# Reshaping a minibinder against the toxin RelE

The target is the addiction module toxin RelE from Bacteroidota, or possibly one domain of it: MESFTLKQIDEIEGKQKIYKLEIDDKCLFDDFEDEIEKRGQYSDELATIYAHIEDFANNKTLPQTKFRILNKGVKNDKIKEYEFKSKHLRIYGIKAPSGQIIIMGGYKKTQKKDINRLKNIKAIYIKTL

The starting minibinder has 63 residues: QEFTPEDEAQIAALVAAKKAKQKEAREKGEEYEGLGSDPEETVDEAIQRNARIQMRIERRRRQ

Predicted complex (target, then binder):
């Protein structure tokens, strides 16, 4: 996992640009969206999470039922890790010096494993900056 | 990014479907997951935005 590229998420209309992370020409967020599209079950929830991200990009306050900061209160970690939520879906991102970046998506039932994966990707990515 | 007349017809169909889902959820005493978090949006506005976002996602993937 050695090459990182930021691609803007053009479907988000807001004051801030939101990016997604490509790792060696693969995007975990795109792969997750493909899975949701194939299942067809969670399309409303995916669109709702996009609306949450759009509100975030427009500097609106989100309630904790829709959004949380995963590393709140952690000393010496200036790179915020955030989670956008729906009933079944979780979308994970970071606020890096390079921008606001969506890293991956997952399901509520696997969120502990997914958060560990997010932290690992964050650590590797930040070292390349 | 402009929607074509065909896209707008699909958006109208999505809005109708989401309104039906919202009605069903309300009748069951459940929260409809198609609504956003913006307190300044009405239910109709939230459904319209949700449908248009879904169309933007689906348009991207039609290739």
């Amino acid at each position: 996992m050695e090459s990182f590229t930021l691609k803007q998420i053009d479907e988000i209309e807001g004051k801030q640009k939101i990016y997604k992370l490509e790792i060696d020409d693969k995007c975990l967020f795109d792969d997750f969206e493909d899975e949701i599209e194939k299942r067809g079950q969670y399309s409303d929830e995916l669109a709702t999470i996009y609306a949450h991200i759009e509100d975030f990009a427009n500097n609106k306050t989100l309630p904790q039922t829709k959004f949380r900061i995963l590393n709140k209160g952690v000393k010496n970690d200036k790179i915020k890790e955030y989670e956008f939520k729906s009933k079944h879906l979780r979308i994970y991102g970071i606020k890096a010096p390079s921008g606001q970046i969506i890293i991956m998506g997952g399901y509520k039932k696997t969120q502990k494993k997914d958060i560990n994966r997010l932290k690992n990707i964050k650590a590797i990515y930040i070292k390349t900056l | 990014q402009e929607f074509t007349p065909e896209d707008e017809a699909q958006i109208a169909a999505l809005v109708a479907a989401k309104k039906a889902k919202q009605k069903e959820a309300r009748e069951k005493g459940e929260e409809y997951e198609g609504l956003g978090s913006d307190p300044e949006e009405t239910v109709d506005e939230a459904i319209q935005r949700n449908a248009r976002i879904q169309m933007r996602i689906e348009r991207r993937r039609r290739q």

The site is mostly helical. Target L46, A47, Y50 and A51 form a largely nonpolar patch among acidic residues such as E33, E37, D44, E54 and D55, while target loops add E11, E13, K60 and K66. The binder meets this surface with two helices and the loop between them.

Nothing here is measured in a lab: the structures and the effect of every swap are computed predictions. Each variant is built on and compared with the reference, the best design so far.

## D38→N + N50→V + R61→S

Binder loop residue D38 pairs with target K60 but lies near acidic D55. On helix 2, N50 hydrogen-bonds to target T48, and R61 forms salt bridges with target E33, D34 and E37. What does a less charged trio do?

Predicted binding is far stronger, and this variant becomes the reference. N38 makes a backbone hydrogen bond with target D55, V50 rests against target A47, and S61 meets target E37. Less repulsion and better nonpolar contact may outweigh the lost salt bridges, though no swap is isolated.

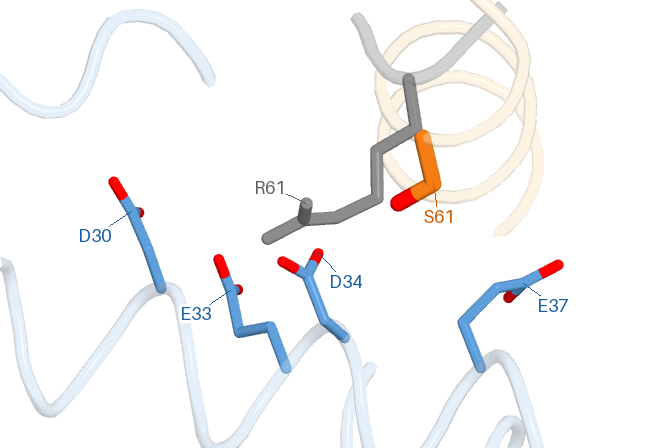
R61→S is shown with the old side chain gray, the new one orange, and target D30, E33, D34 and E37 blue. The close-ups each come from a single predicted structure, whose polar contacts are dashed; the text counts only contacts that most of the models share.

## I57→S

On helix 2, I57 nestles against target L46 and Y50. Can a small polar residue serve here?

Computed binding goes down sharply. S57 hydrogen-bonds to target E33, which probably cannot repay the loss of buried nonpolar surface.

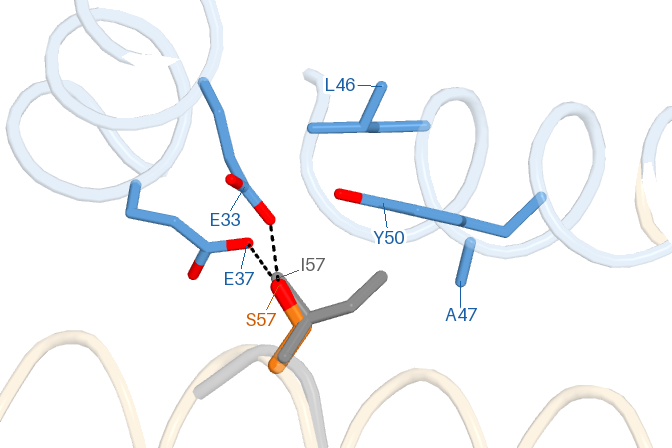
I57→S is shown with target E33, E37, L46, A47 and Y50.

## S37→A

In the binder loop, S37 hydrogen-bonds to target H52 and, through the backbone, to D55. What happens without its hydroxyl?

The swap is predicted to improve binding and joins the reference. A37 keeps the backbone bond, and binder L35 gains one with target K66. Alanine may let the loop settle more closely.

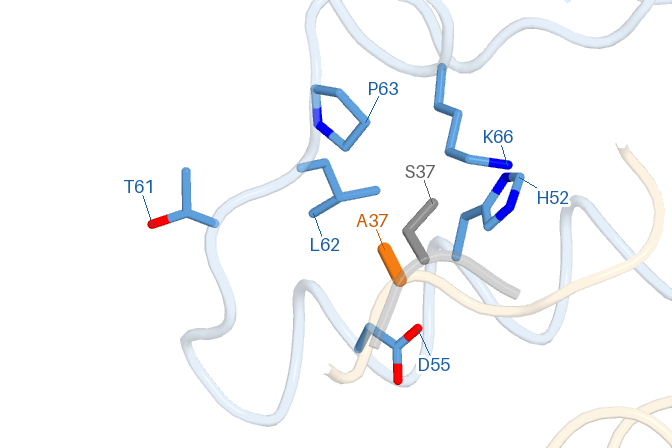
S37→A appears beside target H52, D55, P63 and K66.

## K18→Q + E58→D

K18 on helix 1 only grazes target D44, and E58 on helix 2 sits near the like-charged target E37. Do such marginal positions matter?

Predicted affinity is much lower. Neither new residue holds a steady contact, and the loop's backbone bonds to target K66 and D55 disappear. The local contacts do not explain so large a drop.

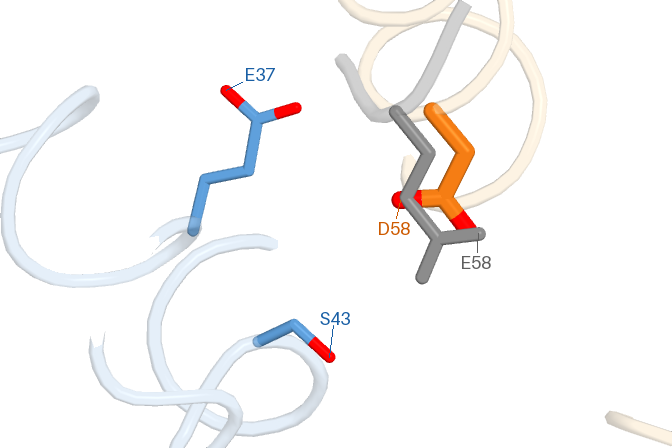
E58→D is drawn with target E37 and S43.

## G36→S + I53→M + I57→V

Loop residue G36 skims target A51, H52 and D55. On helix 2, I53 covers target A47, Y50 and A51, while I57 meets target E37, L46 and Y50. How do three modest swaps add up?

Together they are computed to be very unfavorable. M53 lies against target Y50 and E54, V57 keeps only Y50, and S36 makes little contact as the loop loses backbone bonds. Both poorer coverage of the patch and a disturbed loop could contribute.

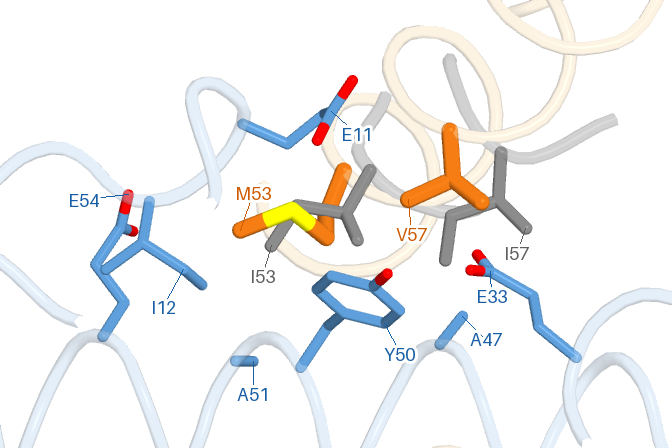
I53→M + I57→V is shown with target residues including A47, Y50, A51 and E54.

## N38→Y + I53→V

Binder N38 has a backbone bond with target D55, and I53 sits over target A47, Y50 and A51. What comes of enlarging one and shrinking the other?

Predicted binding is much weaker, and the binder shifts position. Y38 touches target H52, D55 and the neighboring loop, but V53 lacks the contact with target A47, and binder L35 and A37 lose their backbone bonds. The ring may gain its contacts by displacing the binder.

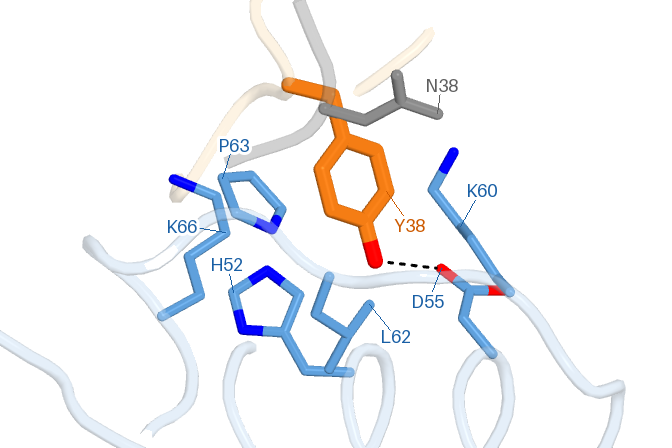
N38→Y is shown near target H52, D55, K60, L62, P63 and K66, with the old binder laid onto the new pose.

## E40→L + R49→L

Loop residue E40 pairs with target K60. On helix 2, R49 bridges to target E54 and D55, leans on A51 and hydrogen-bonds to its backbone. Can leucines take their places?

Computed binding falls steeply, and the binder can no longer be placed reliably. Losing charge pairs at both positions is the likely cause.

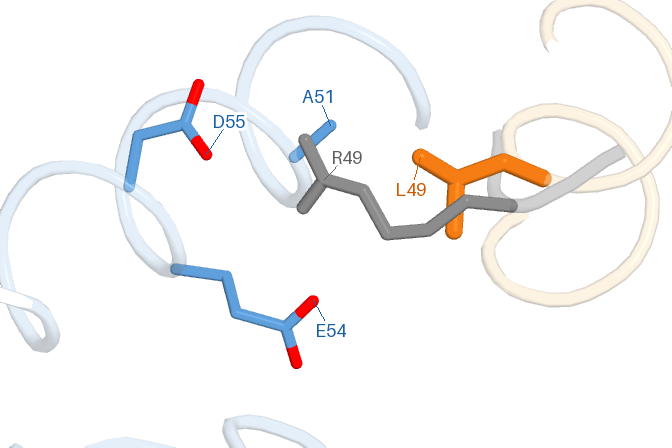
R49→L appears with target A51, E54 and D55.

## A37→R

Binder A37 holds target D55 through a backbone bond. How does a positive side chain fare beside that acid?

This swap is predicted to impair binding severely. R37 finds no lasting partner, and binder L35 loses its backbone bonds to target H52 and K66. Arginine may be too bulky here, or repelled by nearby target lysines.

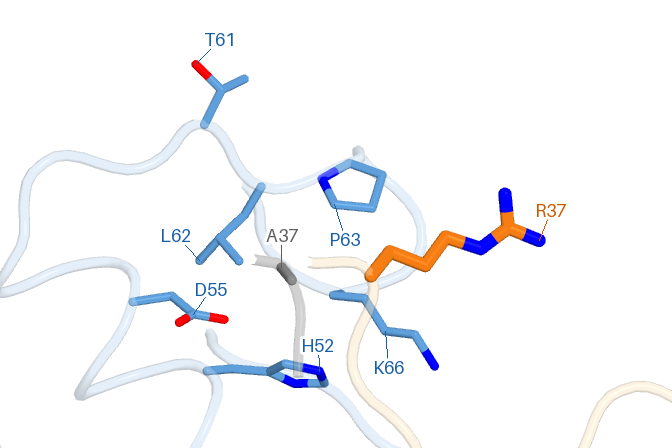
A37→R is drawn beside target H52, D55, P63 and K66.

## R49→Y

Binder R49 lies on target A51 and pairs with E54 and D55. Can tyrosine do the same job?

Predicted affinity is lower. Y49 still rests on target A51 and hydrogen-bonds to E54, but the salt bridges are gone, suggesting that the charge matters.

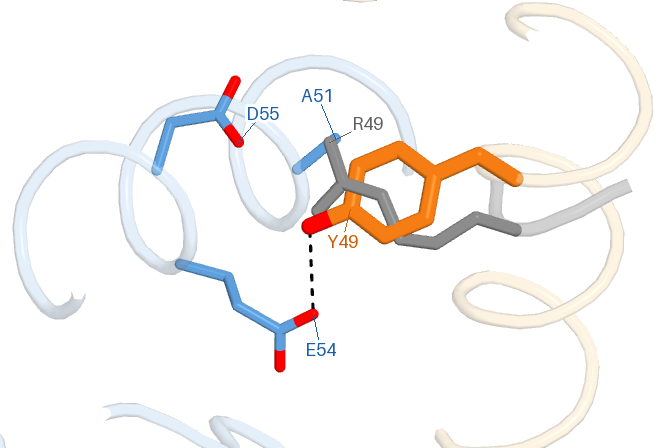
R49→Y is shown with target A51, E54 and D55.

## E58→K + R60→W

Late in helix 2, E58 neighbors target E37, while R60 bridges to target E11 and E33 near the positive K20. What follows from a charge reversal and a large ring?

Computed binding is about the same, so the reference stays. K58 only brushes target E37, and W60 target E11. Relief of repulsion may offset the lost salt bridges.

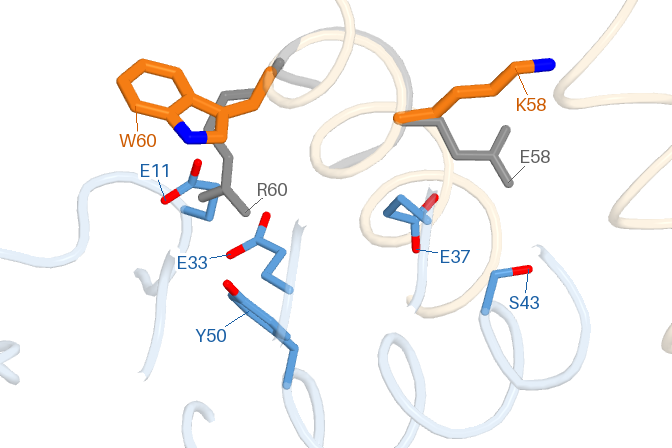
E58→K + R60→W appears with target E11, E33, E37, S43 and Y50.

## G34→N + R49→K + I57→A

Loop residue G34 grazes target T48, R49 pairs with target E54 and D55, and I57 contacts target E37, L46 and Y50. What if the shapes change while the charges stay?

The combination is computed to be strongly unfavorable, with no dependable placement of the binder. Trimming I57 is a plausible cause, given the serine result, but the other swaps may contribute.

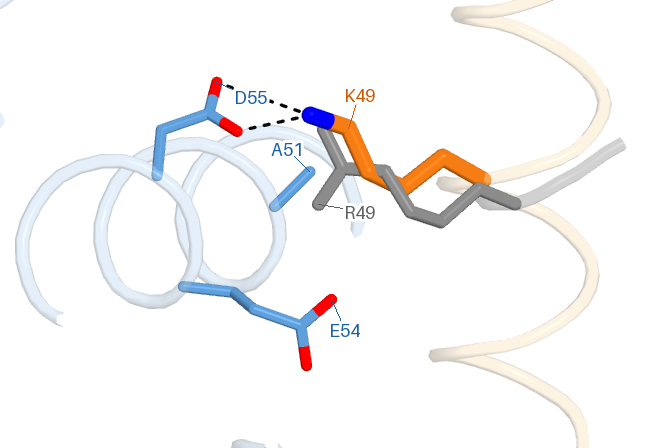
R49→K is drawn with target A51, E54 and D55.

## R49→S + I57→Q

Binder R49 engages target A51, E54 and D55, and I57 lies against target E37, L46 and Y50. Do neutral polar residues suit these spots?

Predicted binding is far weaker, and the binder moves. S49 has no stable contact, and Q57 meets target E11 instead of the patch. Helix 2 appears to lose two anchors at once.

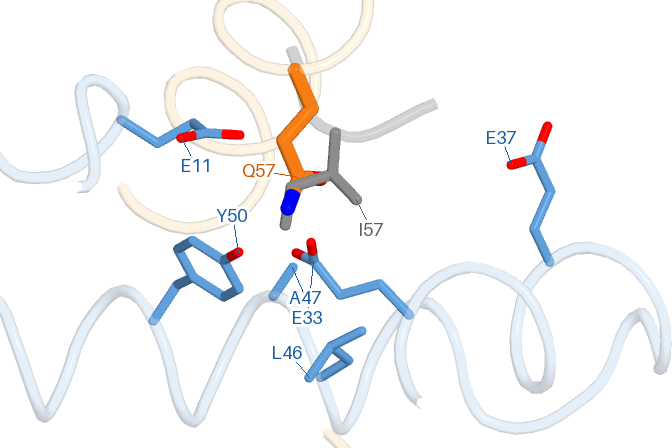
I57→Q is shown among target E11, E37, L46 and Y50.

## E58→L + R60→K

Binder E58 sits near the acidic target E37, and R60 pairs with target E11 and E33. What do leucine and lysine bring?

Predicted affinity is higher, and both swaps enter the reference. Binder K60 keeps those salt bridges and adds target D30, while L58 lightly touches target E37 and S43. Binder Q54 gains hydrogen bonds to target S43 and D44, and binder K18 pairs with D44. Better charge matching is a likely reason, though neither swap is tested alone.

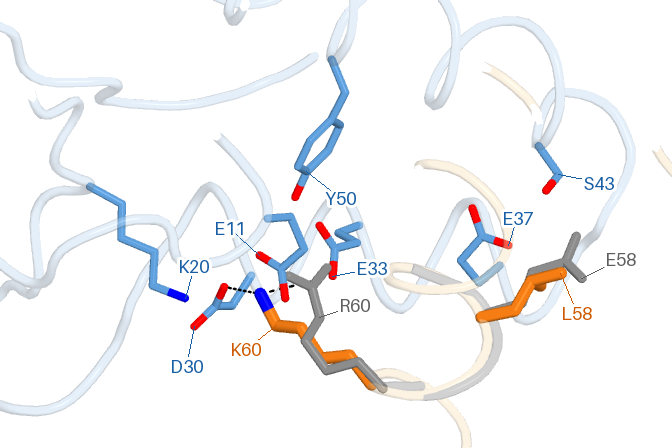
E58→L + R60→K appears with target E11, K20, D30, E33, E37 and S43.

## E33→F + R49→G + I57→H

The binder's own E33, in the loop, skims target T48 and K66. R49 bridges to target E54 and D55, and I57 now contacts target E33, E37, L46, A47 and Y50. How do two rings and a glycine fare?

Computed binding goes down a long way. F33 reaches target D44, but G49 holds nothing steadily and H57 turns to target E11 and E33. These contacts probably cannot replace the salt bridges and nonpolar packing.

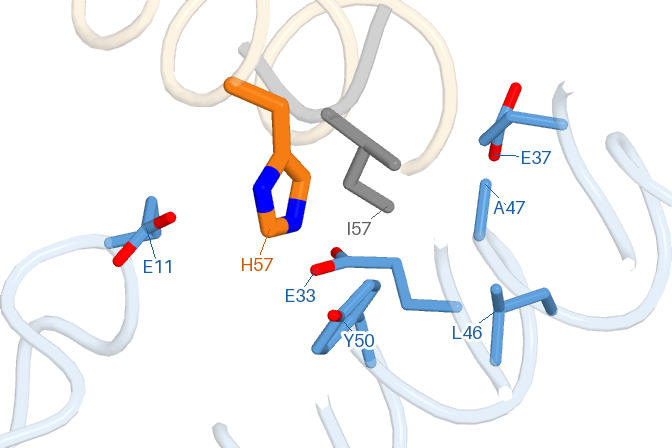
I57→H is drawn with target E11, E33, L46 and Y50.

## N38→Y + K60→F

Binder N38 makes only glancing contact with target D55 and K60, while the binder's K60 pairs with target E11, D30 and E33. Is there room for an aromatic residue at each?

The pair is predicted to impair binding greatly, leaving no reliable arrangement of the complex. Since W60 is tolerated alongside K58, lost salt bridges may not be the whole story, and Y38 could disturb the loop.

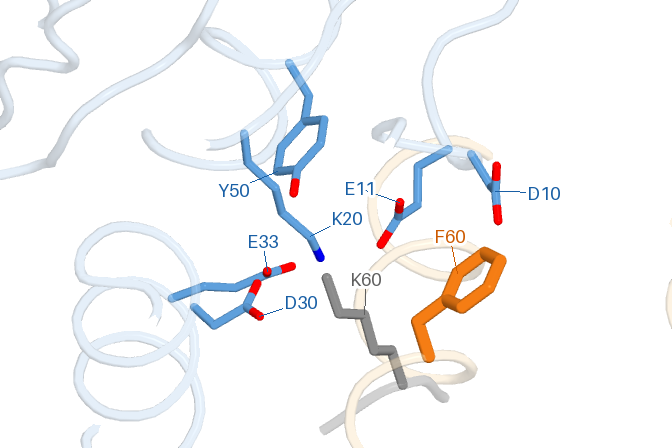
K60→F is shown near target E11, K20, D30 and E33.

## G36→L + R49→H

Binder G36 lies lightly over target A51, H52 and D55, and R49 pairs with target E54 and D55. What do leucine and histidine change?

Predicted affinity is far lower. H49 touches target A51 and hydrogen-bonds to E54 without salt bridges. L36 finds no steady partner, and the loop loses backbone bonds to target H52 and D55. Lost charge and loop crowding may both count.

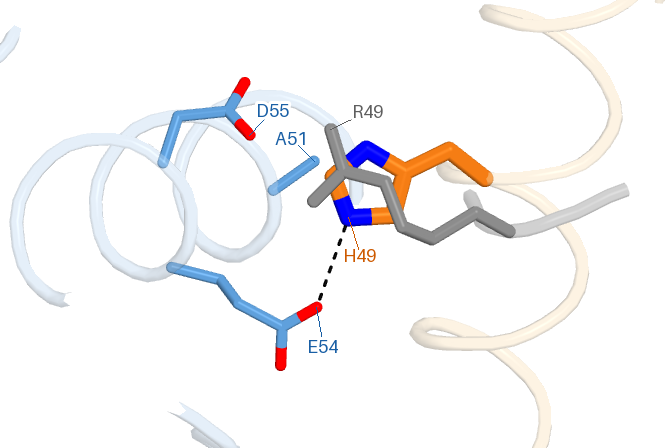
R49→H appears beside target A51, E54 and D55.

## G34→T + K60→Y

Binder G34 just reaches target T48, and binder K60 bridges to target E11, D30 and E33. How do threonine and tyrosine compare?

This variant's predicted binding is much weaker. T34 still only grazes target T48, and Y60 rests on target E11 without salt bridges. Binder L35 loses its bond to target H52, and I57 slips off target L46, so both loop and helix may be unsettled.

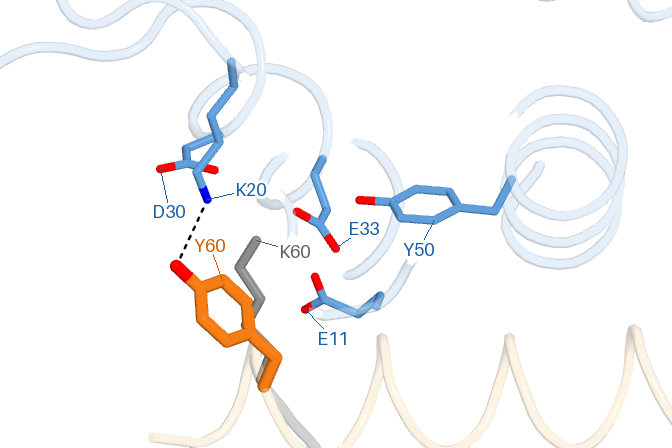
K60→Y is drawn with target E11, K20, D30, E33 and Y50.

## S37→A + D38→N + N50→V + E58→L + R60→K + R61→S

The best design overall carries these six swaps: QEFTPEDEAQIAALVAAKKAKQKEAREKGEEYEGLGANPEETVDEAIQRVARIQMRILRKSRQ

Its interface is modelled with confidence, and its predicted binding is far stronger than the starting design's.

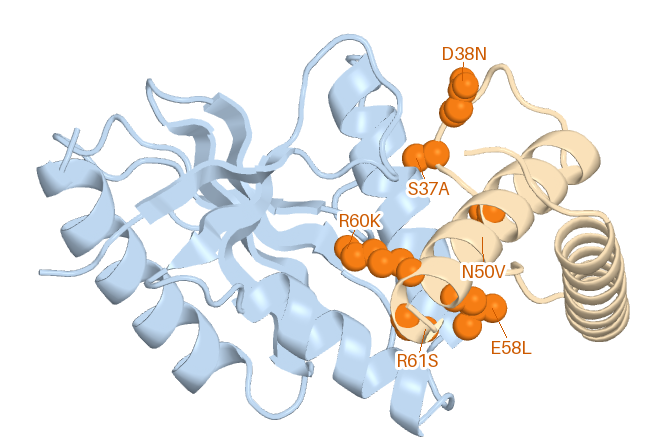
The final complex shows the target in pale blue and the binder in pale orange, with side chains that differ from the start as orange spheres.

## What this target wants

The predictions favor a nonpolar center on helix 2, flanked by positive charge. Binder I57 covers target L46 and Y50, and R49 pairs with target E54 and D55, with single swaps supporting both. Combined swaps suggest keeping binder V50 and I53 on the patch, lysine at 60 facing target E11, D30 and E33, and no acid at 58. In the final model, binder K18, K21 and Q54 also hold target D44.

In the binder loop, the predictions favor small residues that preserve backbone bonds to target H52 and D55: alanine at 37 and, less certainly, glycine at 34 and 36 and asparagine at 38. They argue against bulk in this loop, a small or polar residue at 57, and giving up arginine at 49.